Engineer: The target is a bacterial CYTH domain-containing protein: MAQEIERKFLINKKEWQNVEKSQGNLYRQGYLLTDPNKTIRVRQTTEKAFLTIKGLSIGATRPEYEYEIPMEDAKELLDNFSVSELSKIRYEIVYENKIWEVDEFLGDNTGLIVAEIELESEDETFNIPSWIDVEVTGEDKYYNSNLTIEPYKNWRNK

The starting nanobody, numbered sequentially, is: EVQLVESGGGLVQPGGSLRLSCAASGFTLDSDTRIGWVRRAPGKGEELVARLYIKYGITYYADSVKGRFTISADISKNTAYLQMNSLRVEDTAVYYCARLERLDIFEYRVDIWGQGTLVTVSS

Predicted structure:
Amino acid sequence: MAQEIERKFLINKKEWQNVEKSQGNLYRQGYLLTDPNKTIRVRQTTEKAFLTIKGLSIGATRPEYEYEIPMEDAKELLDNFSVSELSKIRYEIVYENKIWEVDEFLGDNTGLIVAEIELESEDETFNIPSWIDVEVTGEDKYYNSNLTIEPYKNWRNK
Amino acid sequence: EVQLVESGGGLVQPGGSLRLSCAASGFTLDSDTRIGWVRRAPGKGEELVARLYIKYGITYYADSVKGRFTISADISKNTAYLQMNSLRVEDTAVYYCARLERLDIFEYRVDIWGQGTLVTVSS
């Protein structure tokens, strides 16, 4: 089974304003349990909600169990049981037959926009749209969980 | 070649203590390193029992070992340690030293680990 391979990029905001976009999906995400041996995360989008349990990753193998749950339950879990939370609007943009996921962060992370493209292999090639800026793959500060505790509003060098 | 080599395992009675050592070679334990200990008990999966982010001295301990185990590192010796006190039969496992990559705030990947050292806690 192929592993999740993704590349992460910042956005050229001037060019991004001119991109034709659908309405986007609101993502509200929070952790109910933060133990690195077994995290429990709830994610709510505009249409669906998920409960996800993850374990410690060993090499490329990551134990992950994901279940769709009722939207009302997700809201209640996030409102009452979440100890760490993040919100963003995710857009899916098709460019030259590849799907880009572009996250515009909200709340304490307002101003940050991050794009991702998921690949089938590390050697897979793709063309870079004009609205993509520098690559930030592997930089911890751009990861959703880090944005929950060290949000963009607190970064000294933006 | 990048390696982590564990030592210090053995047979110990309940309530006893052991100190595990983890020598790094092929890379340097520096301030940006996250080093930890993963154990695998018979018939069970991997459990991260301790992690140290050297730069800030920030530690994690699993609830099963909190208050009994202490992780440390000596950068000058390129070595990490796990002091295990008040050992219980449930602590019987193979213990692996591990270099950790943070995927998310609470989500980690073991990117380098050693061959492991067996700790047996038995009467």
């Amino acid at each position: 089974m192929a592993q999740e391979i993704e590349r992460k990029f910042l956005i050229n905001k001037k060019e991004w304003q001119n991109v034709e976009k659908s309405q986007g999906n609101l993502y509200r995400q929070g952790y109910l349990l933060t133990d690195p041996n077994k995290t429990i995360r709830v994610r709510q989008t505009t249409e669906k909600a998920f409960l996800t349990i993850k374990g410690l990753s060993i090499g490329a193998t990551r134990p992950e169990y994901e279940y769709e749950i009722p939207m009302e339950d997700a809201k209640e879990l996030l409102d009452n049981f979440s100890v760490s939370e993040l919100s963003k609007i995710r857009y899916e943009i098709v460019y030259e037959n590849k799907i880009w996921e572009v996250d515009e962060f909200l709340g304490d992370n307002t101003g940050l926009i991050v794009a991702e493209i998921e690949l089938e292999s590390e050697d897979e090639t793709f063309n870079i749209p004009s609205w993509i800026d520098v690559e930030v793959t592997g930089e911890d500060k751009y990861y959703n969980s880090n944005l929950t505790i060290e949000p963009y509003k607190n970064w000294r060098n933006k | 070649e990048v390696q982590l080599v564990e030592s210090g395992g053995g047979l110990v009675q309940p309530g006893g203590s052991l100190r595990l050592s983890c020598a790094a070679s092929g890379f340097t334990l520096d301030s940006d390193t996250r080093i930890g200990w993963v154990r695998r008990a018979p018939g069970k999966g991997e459990e991260l029992v301790a992690r140290l982010y050297i730069k800030y001295g920030i530690t994690y301990y699993a609830d099963s070992v909190k208050g009994r185990f202490t992780i440390s590192a000596d950068i000058s010796k390129n070595t990490a340690y796990l002091q295990m006190n008040s050992l219980r039969v449930e602590d019987t496992a193979v213990y692996y030293c591990a270099r950790l990559e943070r995927l998310d705030i609470f989500e980690y990947r073991v990117d380098i680990w050693g061959q492991g050292t067996l700790v047996t806690v038995s009467s």

Analyst: All structures and binding outcomes here are predictions, with no measurements behind them.

Engineer: Would R34Y in the binder's CDR1 and V110M in its CDR3 likely compromise its hold?

Analyst: Unlikely; the predicted hold tightens, making this the incumbent. The starting design has no reliable placement. Now M110 rests against target L56 and I58 and forms backbone-to-backbone hydrogen bonds with S57 and G59, while binder Y34 makes no lasting contact. Methionine plausibly suits that hydrophobic patch, but neither mutation is isolated.

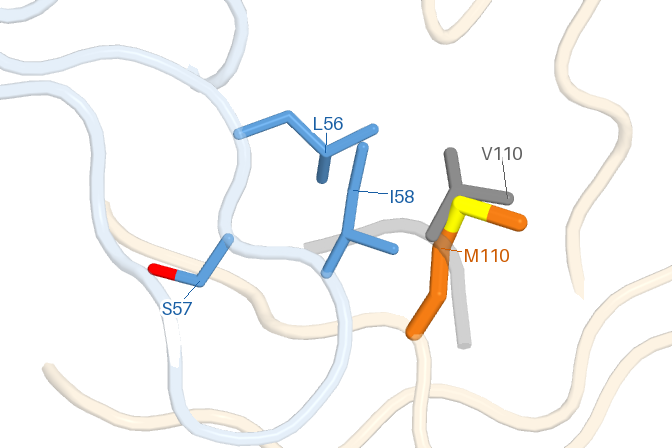
V110M, with the old side chain gray, the new orange, and target L56, S57 and I58 blue. Only one of the repeated predictions is pictured each time, with dashes for its possible hydrogen bonds; only those that persist from model to model count as bonds in the text.

Engineer: Can D104N with F106L, both in CDR3, be regarded as beneficial?

Analyst: No, they are predicted to be highly detrimental. In the incumbent, D104 hydrogen-bonds to target Y31 and touches S145, while F106 lies against target Y31 and T34. The variant cannot be placed reliably; losing the charge, the ring or both may be responsible.

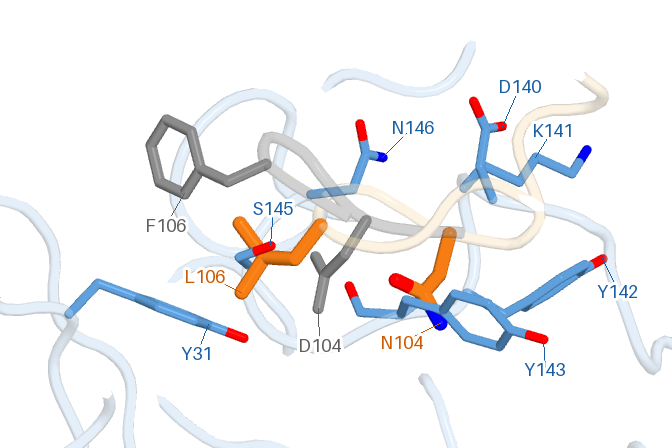
D104N and F106L overlaid on the earlier pose, near target Y31 and S145.

Engineer: How does D104L with I105S compare with the incumbent in affinity?

Analyst: It is predicted to fall short. The aspartate goes, as does the isoleucine contacting target S145 and I149, and no dependable pose emerges to show what replaces them.

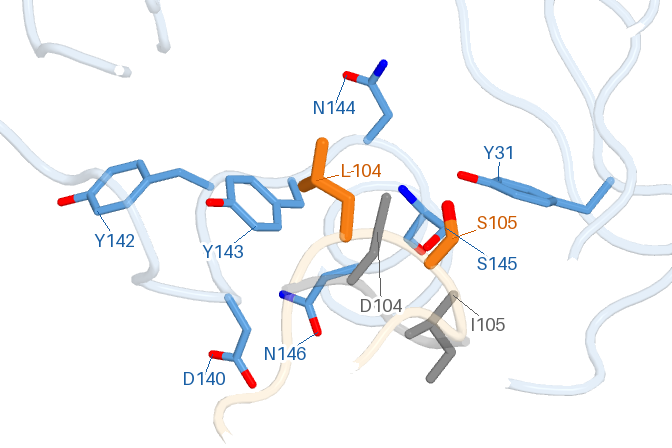
D104L and I105S overlaid on the earlier pose, near target Y31 and S145.

Engineer: Does I105G bind more tightly or more loosely?

Analyst: Far more tightly, by prediction, and it becomes the incumbent. Side-chain packing gives way to a hydrogen bond from glycine's backbone to target S145, and binder F106 now reaches target I149. Binder D104 and E107 lose hydrogen bonds to target Y31. Removing bulk may let the loop settle against the target's helix.

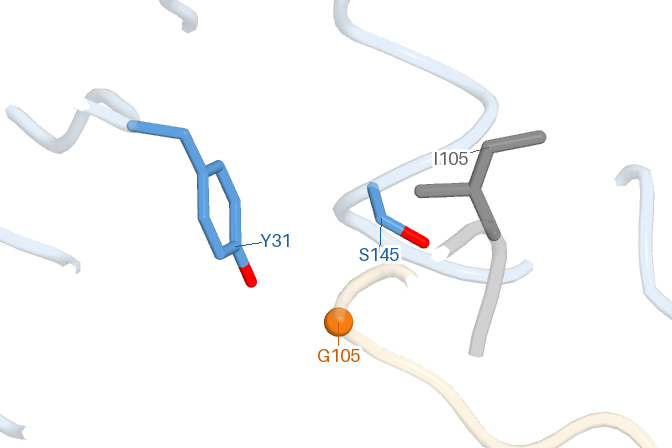
I105G near target Y31 and S145, with the old binder overlaid on the new pose.

Engineer: Would F106S likely compromise the hold?

Analyst: Yes, severely, the prediction says. F106 sits among target Y31, T34, S145 and I149; with serine, no convincing complex forms. A small polar group probably cannot replace that ring's packing.

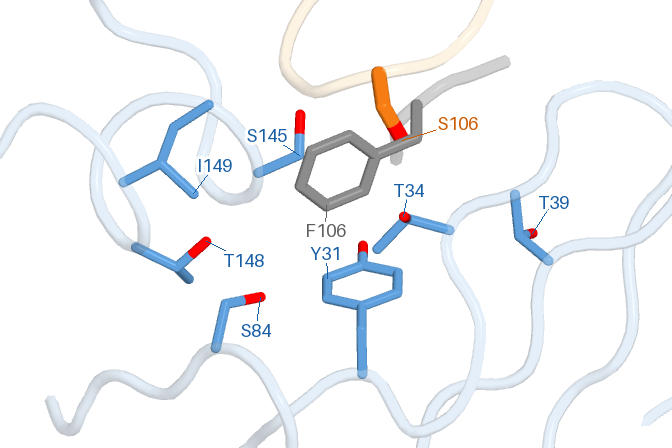
F106S overlaid on the earlier pose, near target Y31, T34 and I149.

Engineer: Can F106N with Y108E count as beneficial for engagement?

Analyst: No, computed binding is far worse. Both CDR3 rings disappear, including that of Y108, a residue that leans on target P36 and pairs backbones with S57. The variant's placement is uncertain, and the two effects cannot be separated.

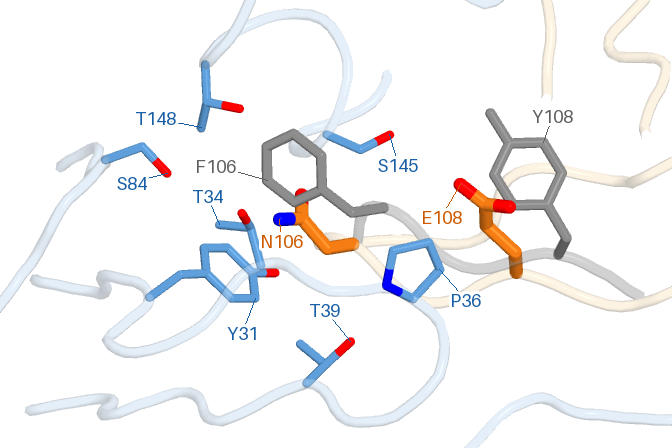
F106N and Y108E near target Y31, T34 and P36.

Engineer: How does reverting Y34R while adding R102K in CDR3 compare?

Analyst: Its predicted affinity falls short. R102 forms a salt bridge with target D140 and meets Y143 through packing and a backbone hydrogen bond; lysine instead bonds to target S145. Binder R34 takes over the bridge to D140, which Y34 only grazes, but that apparently does not compensate.

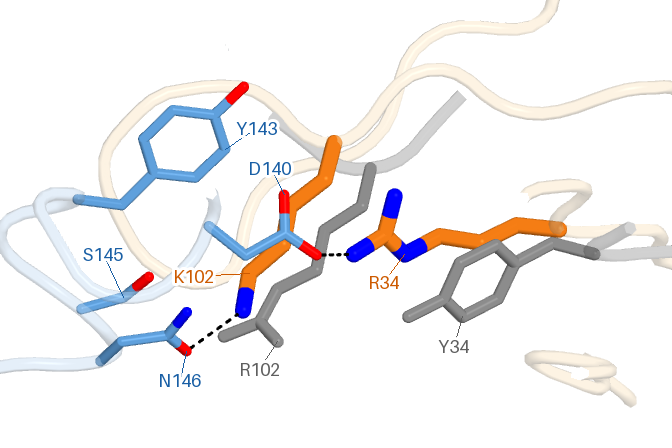
Y34R and R102K near target D140, Y143 and S145.

Engineer: Does Y34V with G105A bind more tightly or more loosely?

Analyst: More loosely, as modelled. V34 has no stable contact, while A105 packs against target S145, T148 and I149 in place of glycine's hydrogen bond. Despite new polar contacts elsewhere, binder D104 loses contacts with target Y143 and N144, and binder Y60 with target D35. Even a methyl may displace the loop, though this step does not isolate it.

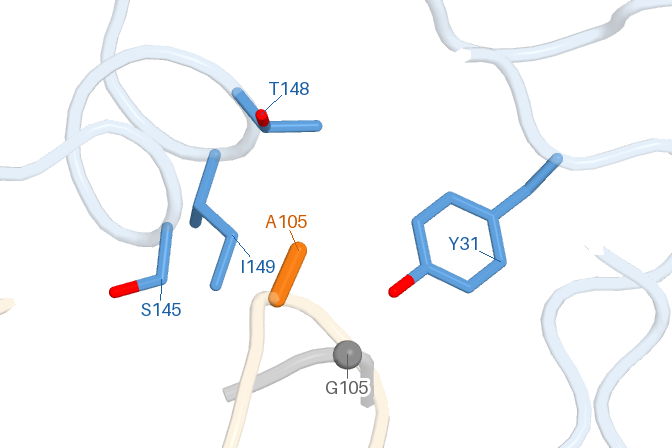
G105A near target S145, T148 and I149.

Engineer: Would R51L and I58T, in the binder's CDR2, likely compromise the hold?

Analyst: Unlikely; it is expected to tighten, and both join the incumbent. R51 only brushes target P36, and neither L51 nor either residue at binder position 58 makes persistent contact. The contacts do not explain this gain.

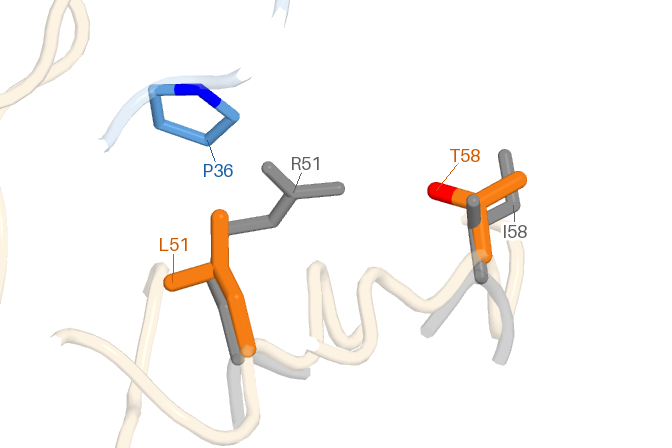
Binder R51L and I58T, with target P36.

Engineer: Can D104H with F106W be considered beneficial?

Analyst: No, predicted binding drops sharply. In the incumbent, D104 packs against target Y143 and N144 and hydrogen-bonds to the backbones and side chains of N144 and S145. Histidine merely skims target Y31 and S145. W106 keeps much of the ring packing, but binder R102 loses its bonds to target D140 and Y143. The broken polar network is a plausible cause.

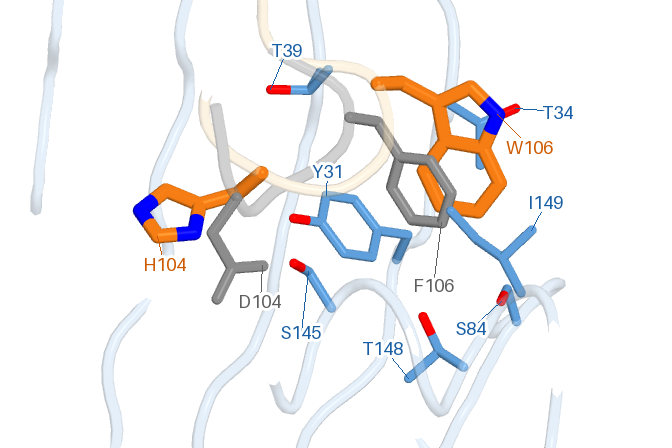
D104H and F106W near target Y31, T34, S84 and I149.

Engineer: How does G105F with Y108H compare in affinity?

Analyst: It falls far short in the prediction. Both positions keep their backbone bonds, and F105 adds packing against target S145, N146 and I149. However, H108 gives up target P36, and binder D104 loses contacts with target N144. Either disturbance could outweigh the added packing.

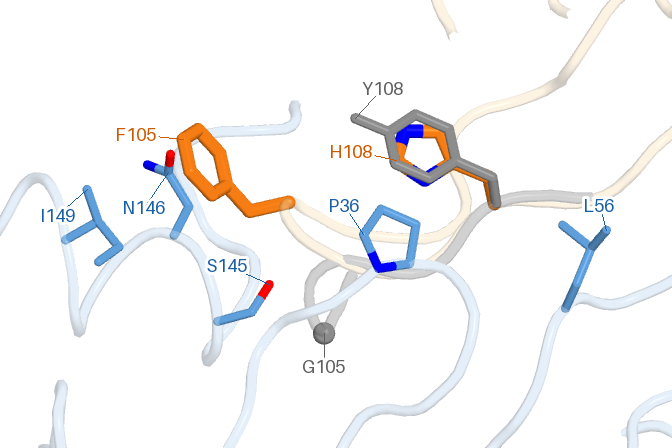
G105F and Y108H near target P36 and S145, with the old binder overlaid on the new pose.

Engineer: Is binding tighter or looser with R102S and G105T?

Analyst: Much looser, as computed. Serine keeps none of arginine's bonds to target D140, Y143 and N146. T105 presses against target S145 and T148, its backbone bond switching to Y31, while binder D104 and Y60 lose contacts. Both mutations may contribute.

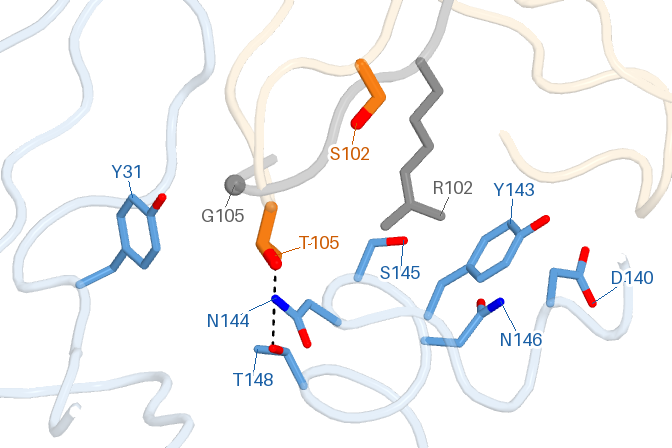
R102S and G105T near target Y31, D140 and S145.

Engineer: Would L103V with D104K likely weaken the hold?

Analyst: Yes, a large loss is predicted, with no trustworthy pose. L103 only grazes target S57 and Y143, so suspicion falls on swapping a short hydrogen-bond acceptor for a long, positive lysine, though the pairing leaves that unproven.

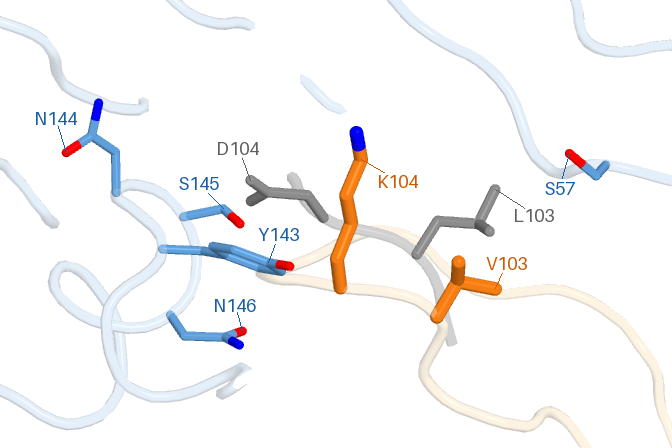
L103V and D104K near target Y143, N144 and S145.

Engineer: Can R102M with E107Q be regarded as beneficial?

Analyst: No, the pair is inconsequential for predicted binding. M102 loses the salt bridge but lies against target D140 and Y143, keeping its backbone bond to Y143. Q107 trades a salt bridge with target K54 for a hydrogen bond to T39, still touching K54, and binder R109 gains a bond to target G59's backbone. These contacts may offset the lost bridges. The incumbent stays.

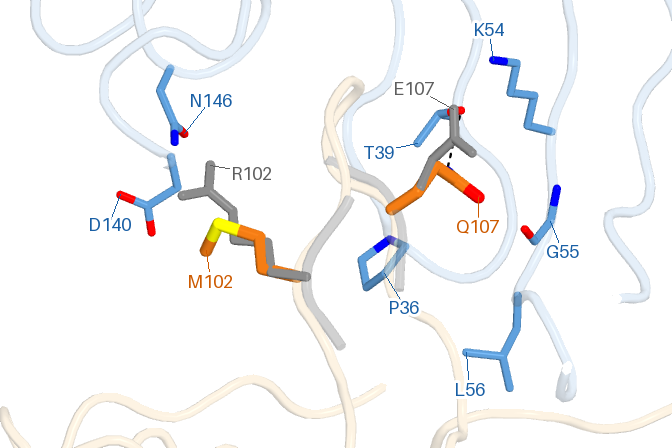
R102M and E107Q near target T39, K54 and D140.

Engineer: How does Y108I compare with the incumbent?

Analyst: Its computed affinity falls far short. Isoleucine keeps the contacts with target P36 and S57 and adds L56, yet the binder shifts. R102 loses its bonds to target D140 and Y143, and binder D104 no longer rests on Y143. Tyrosine may help orient the whole loop.

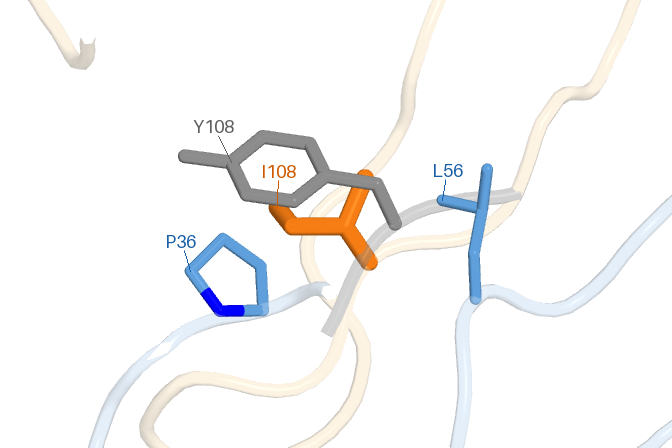
Y108I near target P36 and L56.

Engineer: Does L103D with G105P bind more tightly or more loosely?

Analyst: More loosely, by prediction. D103 replaces glancing contacts with a salt bridge to target R62, and binder D104 gains one with target R41. But P105's backbone bonds to target Y31 instead of S145, binder R102 loses its bonds to target D140 and Y143, and binder D32 approaches the like-charged D140. Rigid proline may reshape the loop, though its effect is not isolated.

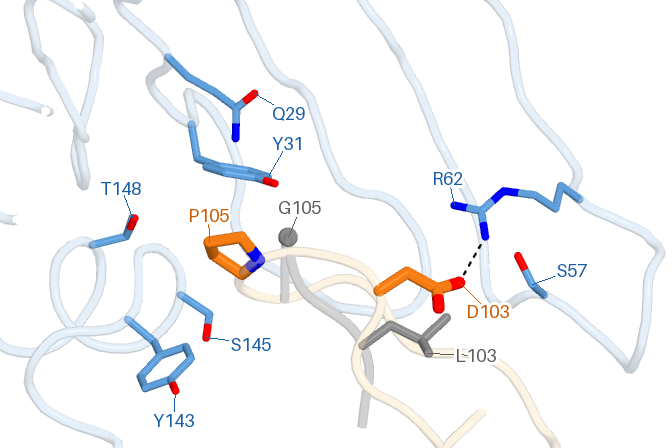
L103D and G105P near target Y31, R62 and S145.

Engineer: Would L103K with R109Y likely compromise the hold?

Analyst: Yes, the modelled hold weakens greatly. Position 103 stays peripheral. R109 lies along target S57 and G59, whereas tyrosine keeps only S57. Target L56 loses binder M110 and gains binder L48. These modest changes hardly explain so large a drop.

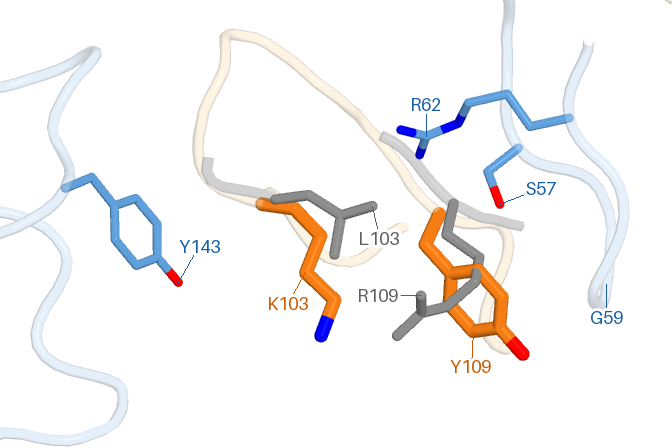
L103K and R109Y near target S57, G59 and Y143.

Engineer: Can E107L with R109H be called beneficial?

Analyst: No, expected binding is about the same, so the incumbent stays. L107 loses the salt bridge but packs against target T39, K54 and G55. H109 keeps target S57 and G59 and adds a hydrogen bond to S57, while binder W113 loses G59. Gains and losses seem to balance.

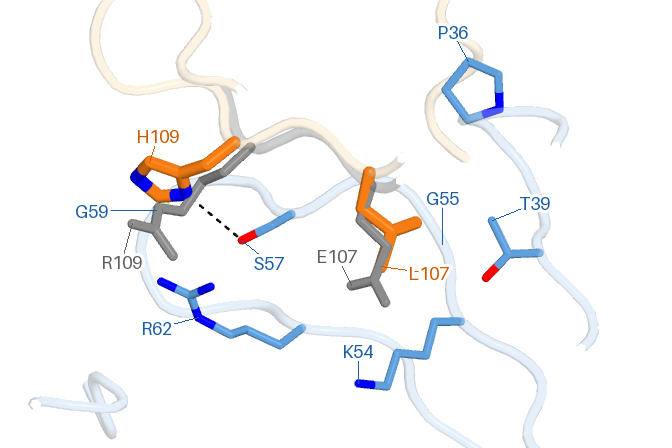
E107L and R109H near target K54, S57 and G59.

Engineer: Which design is best overall?

Analyst: The one carrying R34Y, R51L, I58T, I105G and V110M. It is predicted to bind far better than the start, with moderate confidence in its interface: EVQLVESGGGLVQPGGSLRLSCAASGFTLDSDTYIGWVRRAPGKGEELVALLYIKYGTTYYADSVKGRFTISADISKNTAYLQMNSLRVEDTAVYYCARLERLDGFEYRMDIWGQGTLVTVSS

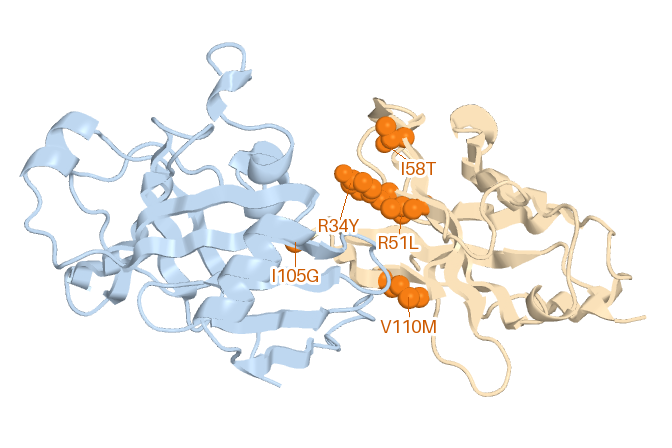
The final complex, target pale blue and binder pale orange, with side chains changed from the start as orange spheres.

Engineer: What does this target want from a binder?

Analyst: The predictions favor a CDR3 spanning two patches. At the first, compact D104 hydrogen-bonds to target N144 and S145, G105 seems to leave room for the helix, and F106 supplies a ring against target Y31, T34 and I149. At the second, Y108 covers target P36 and hydrophobic M110 covers target L56 and I58, both pairing with the backbone around S57. Binder Y60 and framework V38, E46, L48 and W113 add surrounding contacts.

Charges at binder 102, 107 and 109 appear negotiable where replacements preserve packing and backbone bonds. The predictions argue against serine at 106, isoleucine at 108, bulk at 105 and replacing D104, although the evidence on 104 comes entirely from paired mutations. They favor keeping the loop seated on both patches over adding contacts that disturb it.